# Design review: a minibinder for a Propionibacteriales copper(I)-binding protein

## The starting design and how it sat

The target was a copper(I)-binding protein from Propionibacteriales, possibly a single domain of it, and the binder had 63 residues.

Target sequence: MLSSRIGRGLAAGLVAVTLPVLAGCSSSGTQVAYTPSDGVWTNHGNLRLRNVVAVAPREGEATLVGTIFNNGSGADALTGVRVPGGQAKVGSGTVPLPARGVAVLGDTTSLGTAVPTTLTGAGLKPGLAVPVTFRFQRAGTVRLDILVVPRRGIWATVPPPGGGPKPRLPSKPLPG

Starting binder: MKKSTITLPDGRELRVISEMRYPDGSYKAIAVDEKGNVPMYVFSADDKLLKIYDDNNNLVEEY

In silico complex, binder last:
């Protein structure tokens, strides 16, 4: 029996990278295509945008959720968000990104207090993807097709646009 | 202290910069490794490391 678990195989590890990728796997650098519910991610310069999703409690409005990590040695800032045919409000309009800092959007977690977010627009319908443009002071612009998801399941605790009560969390945070 | 880290089987503690938790208790943690890369680590509900994806979302380890 071939042990695929020992996938350090410089010589024999190729089998450990099995890509049971079903047809339609995204090649854009998102997670394996098995769950779009994990949000979208991209690398843009030194920035890492991770788990970005629009959580809609109903059609036409959503909370923009995700994290932005500045892996660079210099500060940056998120200076704008654009939704075609709609509006976006993120914090006071500028979100600082210190060197090695994390900005947490939309939903407070163990990683930090969330910057409040509100997206509005007719394209914000659960099940669709909406192109969203992020502007950074130093890194420039990046465009992502962000999945719009209902405020259910793993997103049931996400505050609605404009903020709302966060359900009580388990007493133990995520590991680490 | 609002610090979030994961501990790998070899004892390294890595800073988490993004995370996703599922109803069954399993979770994904995106963390900064010692080289400055930002891999994604997939854990079972009982904190066993199952998979590692690199910064470009390629599966590089499976346990």
């Amino acid at each position: 029996m071939l042990s695929s678990r020992i996938g350090r195989g410089l010589a024999a590890g190729l089998v450990a990278v099995t890509l049971p990728v079903l047809a339609g796997c995204s090649s854009s650098g998102t997670q394996v295509a098995y769950t779009p519910s994990d949000g979208v991610w991209t690398n843009h310069g030194n920035l890492r945008l991770r788990n970005v999703v629009a959580v809609a409690p109903r059609e036409g409005e959503a909370t923009l959720v995700g994290t932005i990590f500045n892996n660079g040695s210099g500060a940056d800032a998120l200076t704008g968000v654009r939704v075609p045919g709609g509006q976006a409000k993120v914090g006071s309009g500028t979100v600082p990104l210190p060197a090695r800092g994390v900005a947490v959007l939309g939903d407070t977690t163990s990683l930090g207090t969330a910057v409040p977010t509100t997206l509005t627009g007719a394209g914000l319908k659960p099940g669709l993807a909406v192109p969203v443009t992020f502007r950074f002071q130093r890194a420039g612009t990046v465009r992502l097709d962000i999945l719009v998801v209902p405020r259910r399941g793993i997103w049931a605790t996400v505050p609605p646009p404009g903020g709302g009560p966060k359900p009580r969390l388990p007493s133990k945070p995520l590991p680490g | 202290m609002k610090k979030s880290t994961i501990t790998l089987p070899d004892g390294r503690e890595l800073r988490v910069i993004s995370e996703m938790r599922y109803p069954d208790g399993s979770y994904k943690a995106i963390a900064v490794d010692e080289k400055g890369n930002v891999p994604m680590y997939v854990f079972s509900a009982d904190d066993k490391l199952l998979k590692i994806y690199d910064d470009n979302n390629n599966l590089v380890e499976e346990y």

All structures and outcomes here came from prediction rather than measurement, and real binding may differ.

The binder laid its third strand along the target, with the Ile17 backbone hydrogen-bonded to target Thr67 and Ser18 bonded to target Asn51 and Thr67. Ile30 rested on target Trp41 and Arg50, while Val32 and Val38 covered target Phe69. Salt bridges joined Lys28 to target Asp38, and Asp55 to target Arg48 and Arg50.

Each round made one or more replacements in the template, meaning the best design so far, and was judged against it.

## The binder's sheet

In round 1, Arg21→Tyr + Ile30→Phe was predicted to improve binding. In strand 3, Arg21 had lain against target Leu174, whereas Tyr21 only grazed target Ile154. In strand 4, Phe30 kept the contacts with target Trp41 and Arg50 and also reached Asn51. A flat ring plausibly suited the tryptophan and arginine, although neither replacement was tested alone.

The pose shifted too. The Val38 backbone gained a hydrogen bond to target Arg50, and Ile17 settled on target Thr67 and Leu111, while Arg15 lost its bond to target Arg100. This design became the template.

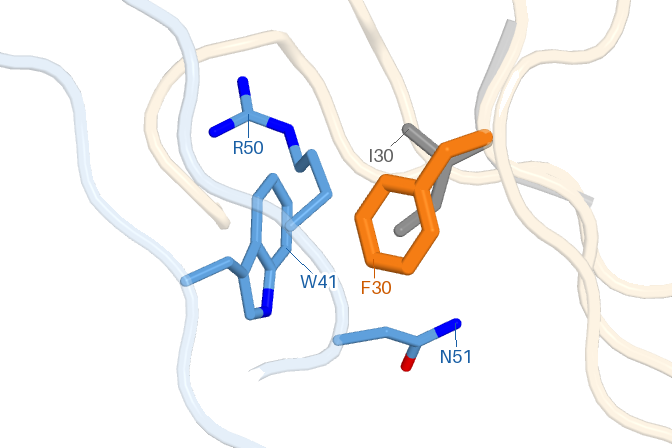
Ile30→Phe beside target Trp41, Arg50 and Asn51, with the old side chain in gray, the new one in orange and target residues in blue. Throughout, dashed lines are the polar contacts of just the one model drawn; the description keeps to bonds found in a majority of the models.

In round 2, Leu50→Trp in the binder was expected to lower affinity. Neither side chain held a steady target contact from this spot in strand 6. The pose moved, however, and Ile17 lost its packing on target Thr67 and Leu111, so the bulky ring may have acted indirectly. The template stayed.

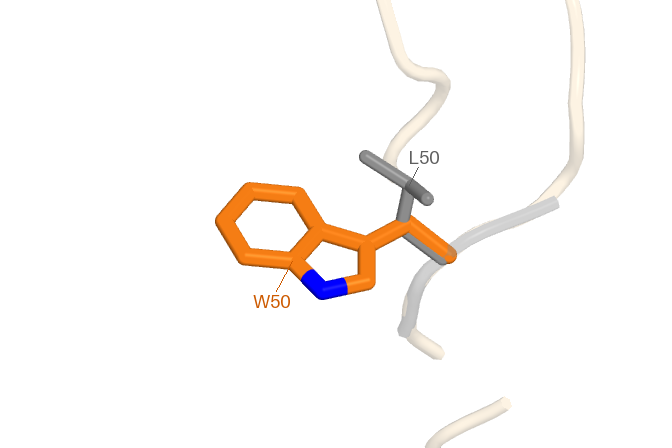
Binder Leu50→Trp, with no target residue near enough to be drawn.

## The loops and the edge of strand 3

The way I see it, Gly36→Ala in round 3 was a predicted gain for binding. Gly36, in a loop, had offered only a backbone hydrogen bond to target Asn71. Ala36 kept that bond and, in a shifted pose, packed against target Asn71 and Arg100. The methyl group probably filled a small gap and may also have steadied the loop. Ala36 joined the template.

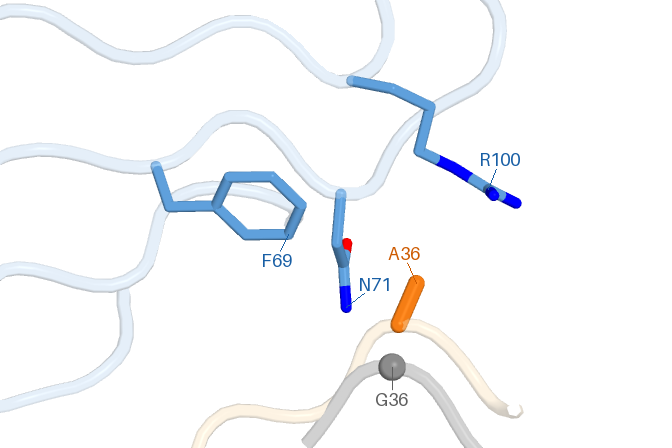
Gly36→Ala with target Phe69, Asn71 and Arg100.

Round 4, Glu19→Ile + Asp55→Glu, weakened predicted binding. Position 19 in strand 3 made only glancing contact before and after. In its loop, Asp55 had hydrogen-bonded to target Asn43 and Arg50, packed on Arg48 and formed salt bridges with both arginines. Glu55 retained only the salt bridges, and the pose shifted. The longer acid may have fitted less well, but the pair left the cause uncertain. Neither was kept.

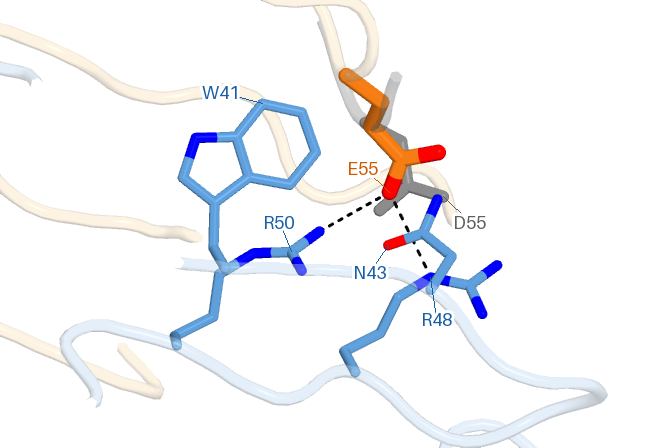
Asp55→Glu with target Trp41, Asn43, Arg48 and Arg50.

In round 5, Val16→Gln was expected to reduce affinity for the target. Val16, in the loop before strand 3, had brushed target Ser110 and Leu111, and Gln16 brushed only Leu111. The Lys3 backbone also lost its hydrogen bond to target Ser110. The flexible polar side chain may have unsettled this corner, though the contacts offered little evidence. Val16 stayed.

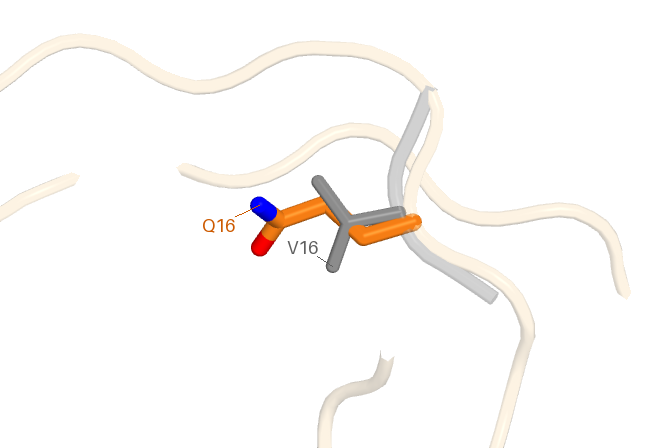
Val16→Gln, with no target residue close enough to show.

I read round 6, Glu19→Val + Asp54→Met, as a large predicted loss. Glu19 had been only lightly in touch with target Asn51 and Ser110, and the loop residue Asp54 with target Trp41. The variant could not be placed reliably on the target. Both replacements exchanged an acid for a hydrophobic group, but such faint contacts did not explain the size of the loss. The pair was dropped.

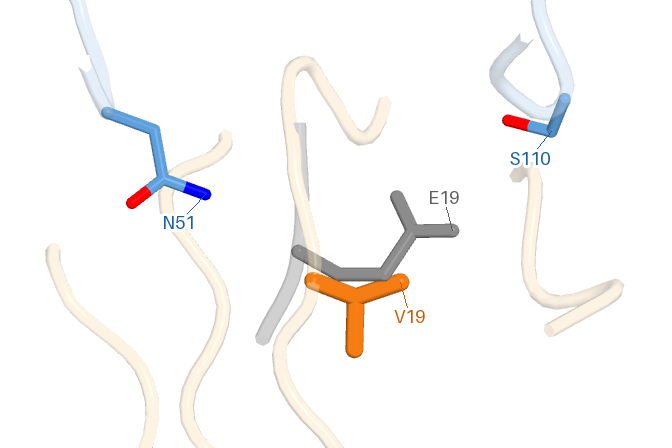
Glu19→Val laid onto the earlier pose, near target Asn51 and Ser110.

In round 7, Arg15→Lys + Asn37→Pro sharply weakened modelled binding. Position 15 in strand 2 had no steady target contact either way. Asn37 had skimmed target Arg48 and Asn71, and Pro37 made no lasting contact. Ala36 came off target Arg100 and Met40 off target Trp41, although Lys2 found a salt bridge with target Asp107. Proline may have distorted the loop between Ala36 and Val38, but its effect was not isolated. The template was unchanged.

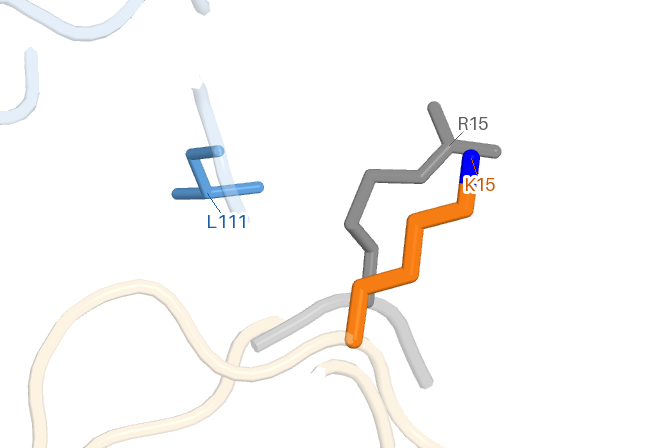
Arg15→Lys near target Leu111.

## The surface around target Phe69 and Trp41

In round 8, Val38→Tyr was expected to lower affinity greatly. From its loop, Val38 had packed on target Arg48, Arg50 and Phe69, with its backbone bonded to Arg50. With tyrosine there, the prediction found no dependable binding arrangement. The likeliest reading was that a space suited to valine could not take a large ring. Val38 was retained.

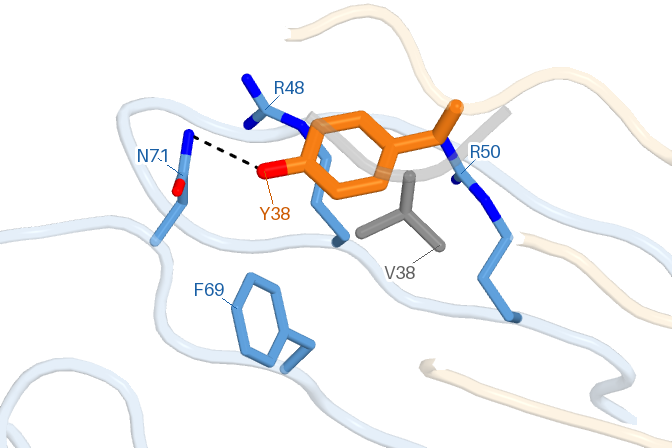
Val38→Tyr with target Arg48, Arg50, Phe69 and Asn71.

To my eye, Lys3→Ser + Val32→Tyr in round 9 was a heavy loss for predicted binding. Both sat in loops, the Lys3 backbone bonded to target Ser110 and Val32 resting on target Phe69. The variant's position on the target was too uncertain to read new contacts. Crowding at Phe69 would echo the previous round, though Ser3 could have contributed. Neither went forward.

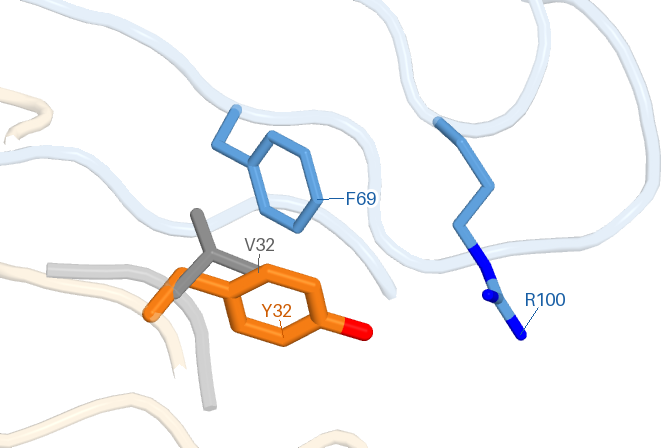
Val32→Tyr laid onto the earlier pose, beside target Phe69 and Arg100.

Round 10, Met40→Trp, was predicted to weaken binding severely. Met40 in strand 5 had packed on target Trp41, whereas Trp40 held no steady contact. Asp55 also lost a hydrogen bond to target Asn43. A slim, flexible methionine could presumably settle where a rigid indole could not. Met40 stayed.

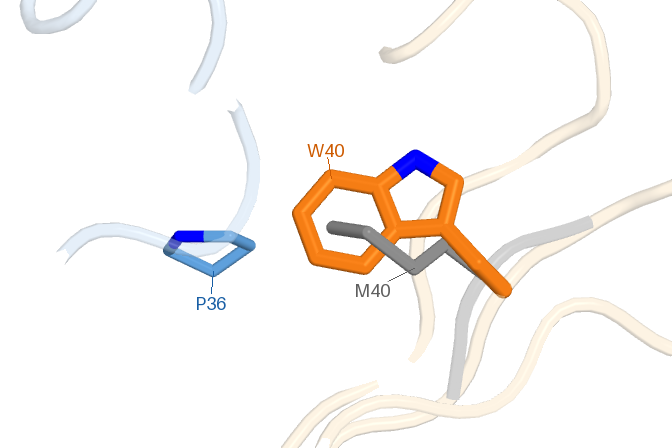
Met40→Trp with target Pro36.

## The target's arginine patch and the binder's strand 3

In round 11, Asp55→Glu alone was expected to lower affinity. Glu55 preserved the salt bridges to target Arg48 and Arg50, the packing on Arg48 and the backbone bond to Asn43. It lost the side-chain bond to Asn43 and the backbone bond to Arg50. Elsewhere, Met40 left target Trp41 and Lys3 left target Ser110. Since the charge was unchanged, aspartate's shorter reach seemed to matter. The template kept Asp55.

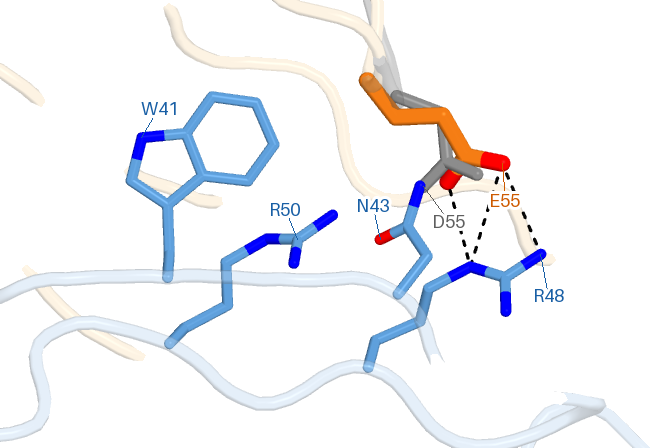
Asp55→Glu on its own, with target Trp41, Asn43, Arg48 and Arg50.

As I see it, Tyr21→Ile + Asp55→Thr in round 12 was a major predicted loss. Tyr21 had scarcely met target Ile154, while Asp55 had tied together target Asn43, Arg48 and Arg50. No credible pose emerged. Threonine could not form the salt bridges, which made it the likelier cause, though not an isolated one. Both were discarded.

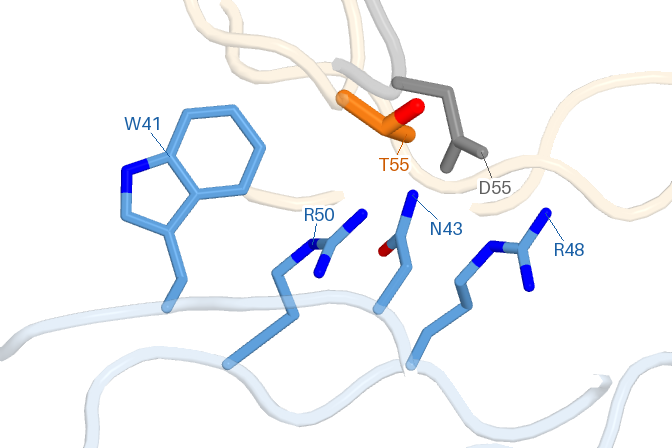
Asp55→Thr laid onto the earlier pose, with target Trp41, Asn43, Arg48 and Arg50.

In round 13, Ile17→Val + Tyr21→Ile weakened computed binding. Ile17 had packed on target Thr67 and Leu111, its backbone bonded to Thr67. Val17 lost these contacts and lay on target Phe69 and Val102, while Ile21 had no steady partner. In the shifted pose, Val38 also lost its backbone bond to target Arg50. The shorter side chain at 17 may have let the strand slip, but either replacement could have been responsible. Neither was adopted.

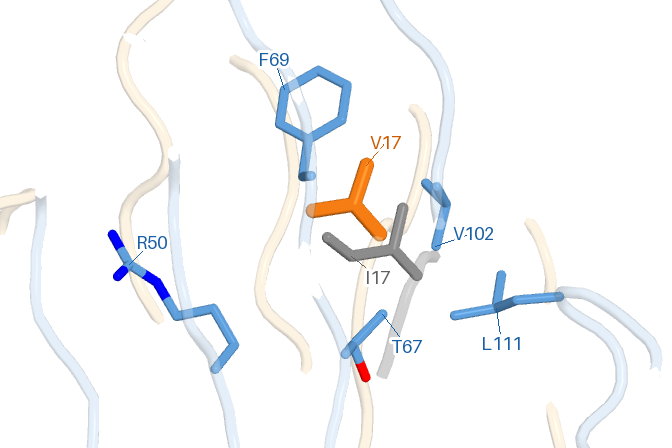
Ile17→Val with target Arg50, Thr67, Phe69, Val102 and Leu111.

In round 14, Asp55→Leu was expected to cut affinity drastically. Leucine offered neither a charge for target Arg48 and Arg50 nor a polar side chain for Asn43, and the binder could no longer be docked with confidence. Together with the glutamate and threonine variants, this suggested that the site needed both aspartate's charge and its length. The template stood.

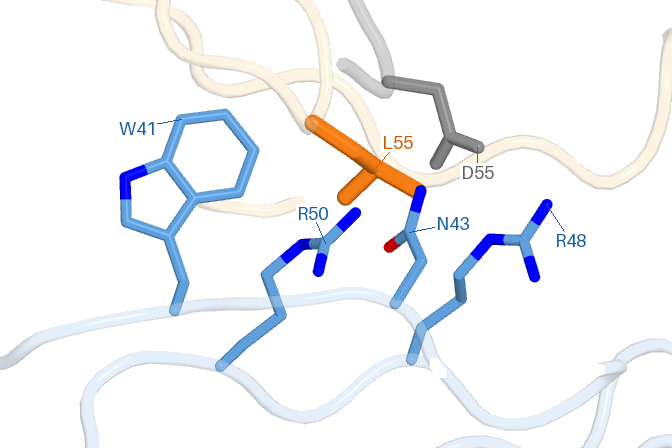
Asp55→Leu laid onto the earlier pose, with target Trp41, Asn43, Arg48 and Arg50.

## The polar surface around target Asn51

My reading of round 15, Met20→Thr, was a gain for predicted binding. Met20 in strand 3 had packed on target Trp155, whereas Thr20 hydrogen-bonded to target Asn51. The Ile17 backbone gained a bond to target Thr109, Glu19 packed on Thr109, and Lys28 packed on target Asp38. A short, strand-favoring residue with a hydroxyl probably let this edge sit more closely. Thr20 entered the template.

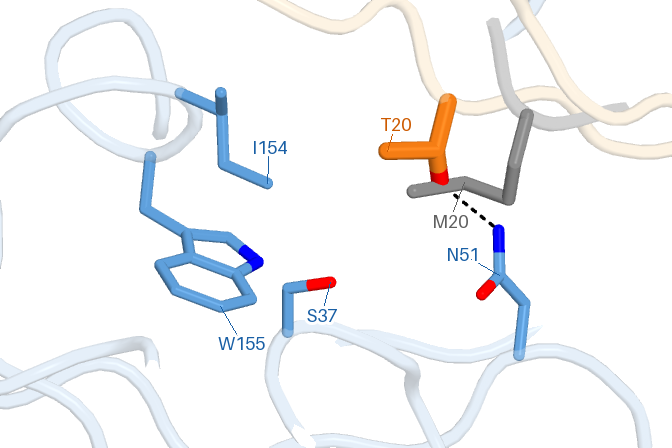
Met20→Thr with target Ser37, Asn51, Ile154 and Trp155.

In round 16, Glu19→Leu + Lys28→Ala greatly weakened predicted binding. In this template, Glu19 had packed on target Thr109 and Ser110 and hydrogen-bonded to Ser110, but Leu19 merely grazed target Asn51. Lys28 in strand 4 had formed a salt bridge with target Asp38 and a hydrogen bond to Asn51, and Ala28 made neither. The pose shifted, and Val16, Ile17 and Tyr22 lost hydrogen bonds to the target. Removing these polar partners plausibly loosened the whole edge, though their shares could not be separated. The pair was rejected.

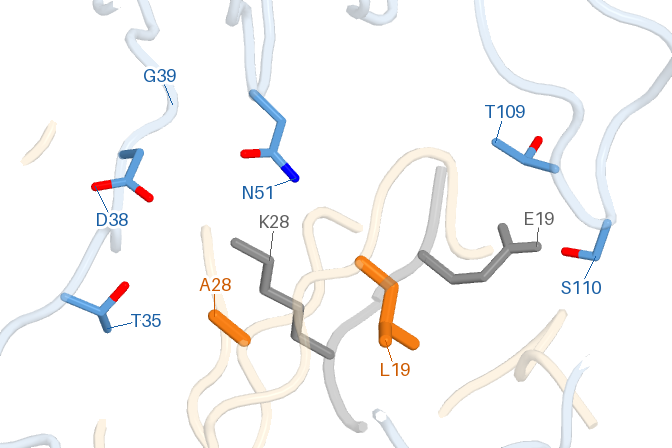
Glu19→Leu + Lys28→Ala with target Asp38, Asn51, Thr109 and Ser110.

## The binder's N-terminus

In round 17, Met1→Lys was expected to leave affinity essentially intact. Neither residue contacted the target steadily, so the added charge apparently had nothing to engage. The template kept Met1.

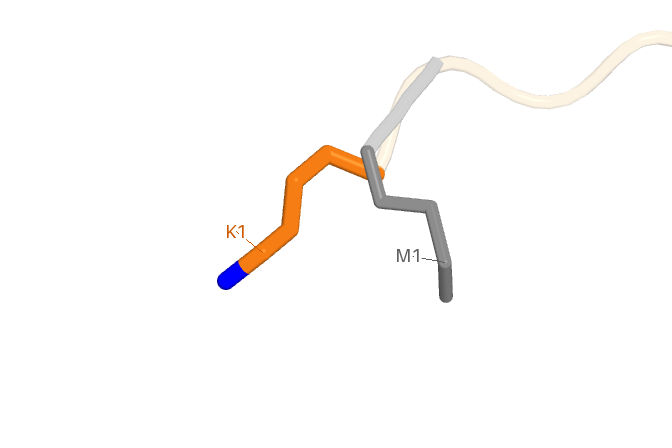
Met1→Lys, with no target residue within drawing range.

The way I see it, Met1→Val in round 18 was close to a non-event for predicted binding. Valine also found no steady partner. The pose shifted and Lys28 lost its packing on target Asp38, without an evident cost. Met1 again stayed.

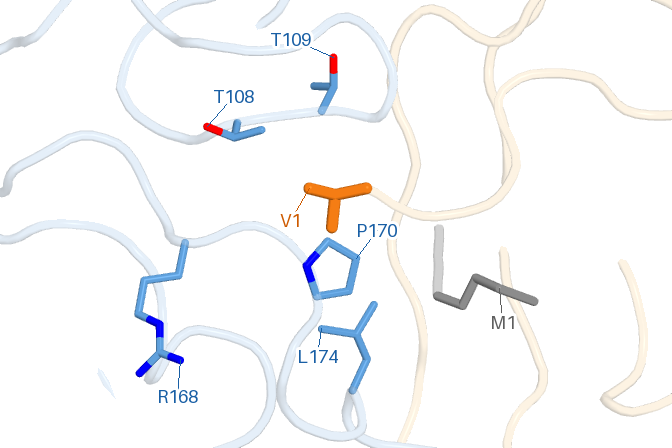
Met1→Val with target Thr108, Thr109, Arg168, Pro170 and Leu174.

## What the target wants from a binder

The best design came from round 15 and carried Met20→Thr + Arg21→Tyr + Ile30→Phe + Gly36→Ala. It was predicted to bind far better than the start, with a confidently modelled interface.

Final binder: MKKSTITLPDGRELRVISETYYPDGSYKAFAVDEKANVPMYVFSADDKLLKIYDDNNNLVEEY

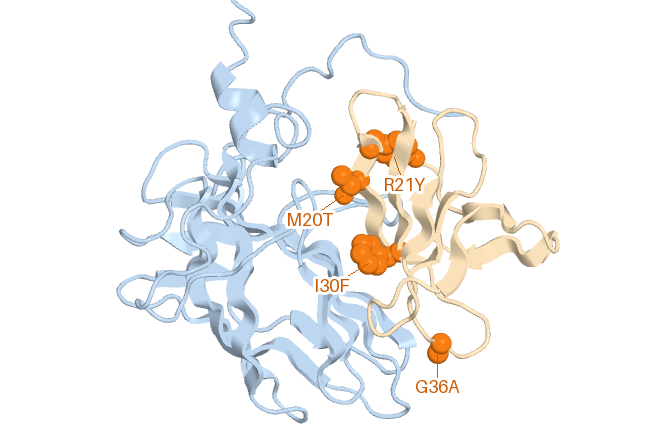
The final complex, with the target in pale blue, the binder in pale orange and side chains that differ from the start as orange spheres.

The predictions favored aspartate at binder position 55, facing target Asn43, Arg48 and Arg50. Even glutamate fell short. Around target Phe69 and Asn71, they favored compact nonpolar side chains: Ala36, Val38 and, on less direct evidence, Val32. Target Trp41 was covered by flexible Met40 and aromatic Phe30, although Phe30 was only tested together with Tyr21.

Along strand 3, the favored design had Ile17 against target Thr67 and Leu111, backbone hydrogen bonds to target Thr67, Thr109 and Ser110, and a small hydroxyl side chain at 20 for target Asn51. Glu19 facing target Ser110 and Lys28 facing target Asp38 looked worth keeping, though neither was replaced alone.

The predictions argued against large rings at binder positions 38, 40 and 50, glutamine at 16, and stripping the charges from the polar edge. Tyrosine at 32 and proline at 37 were suspect, but only as members of pairs. Position 1 tolerated both replacements tried, with no predicted benefit.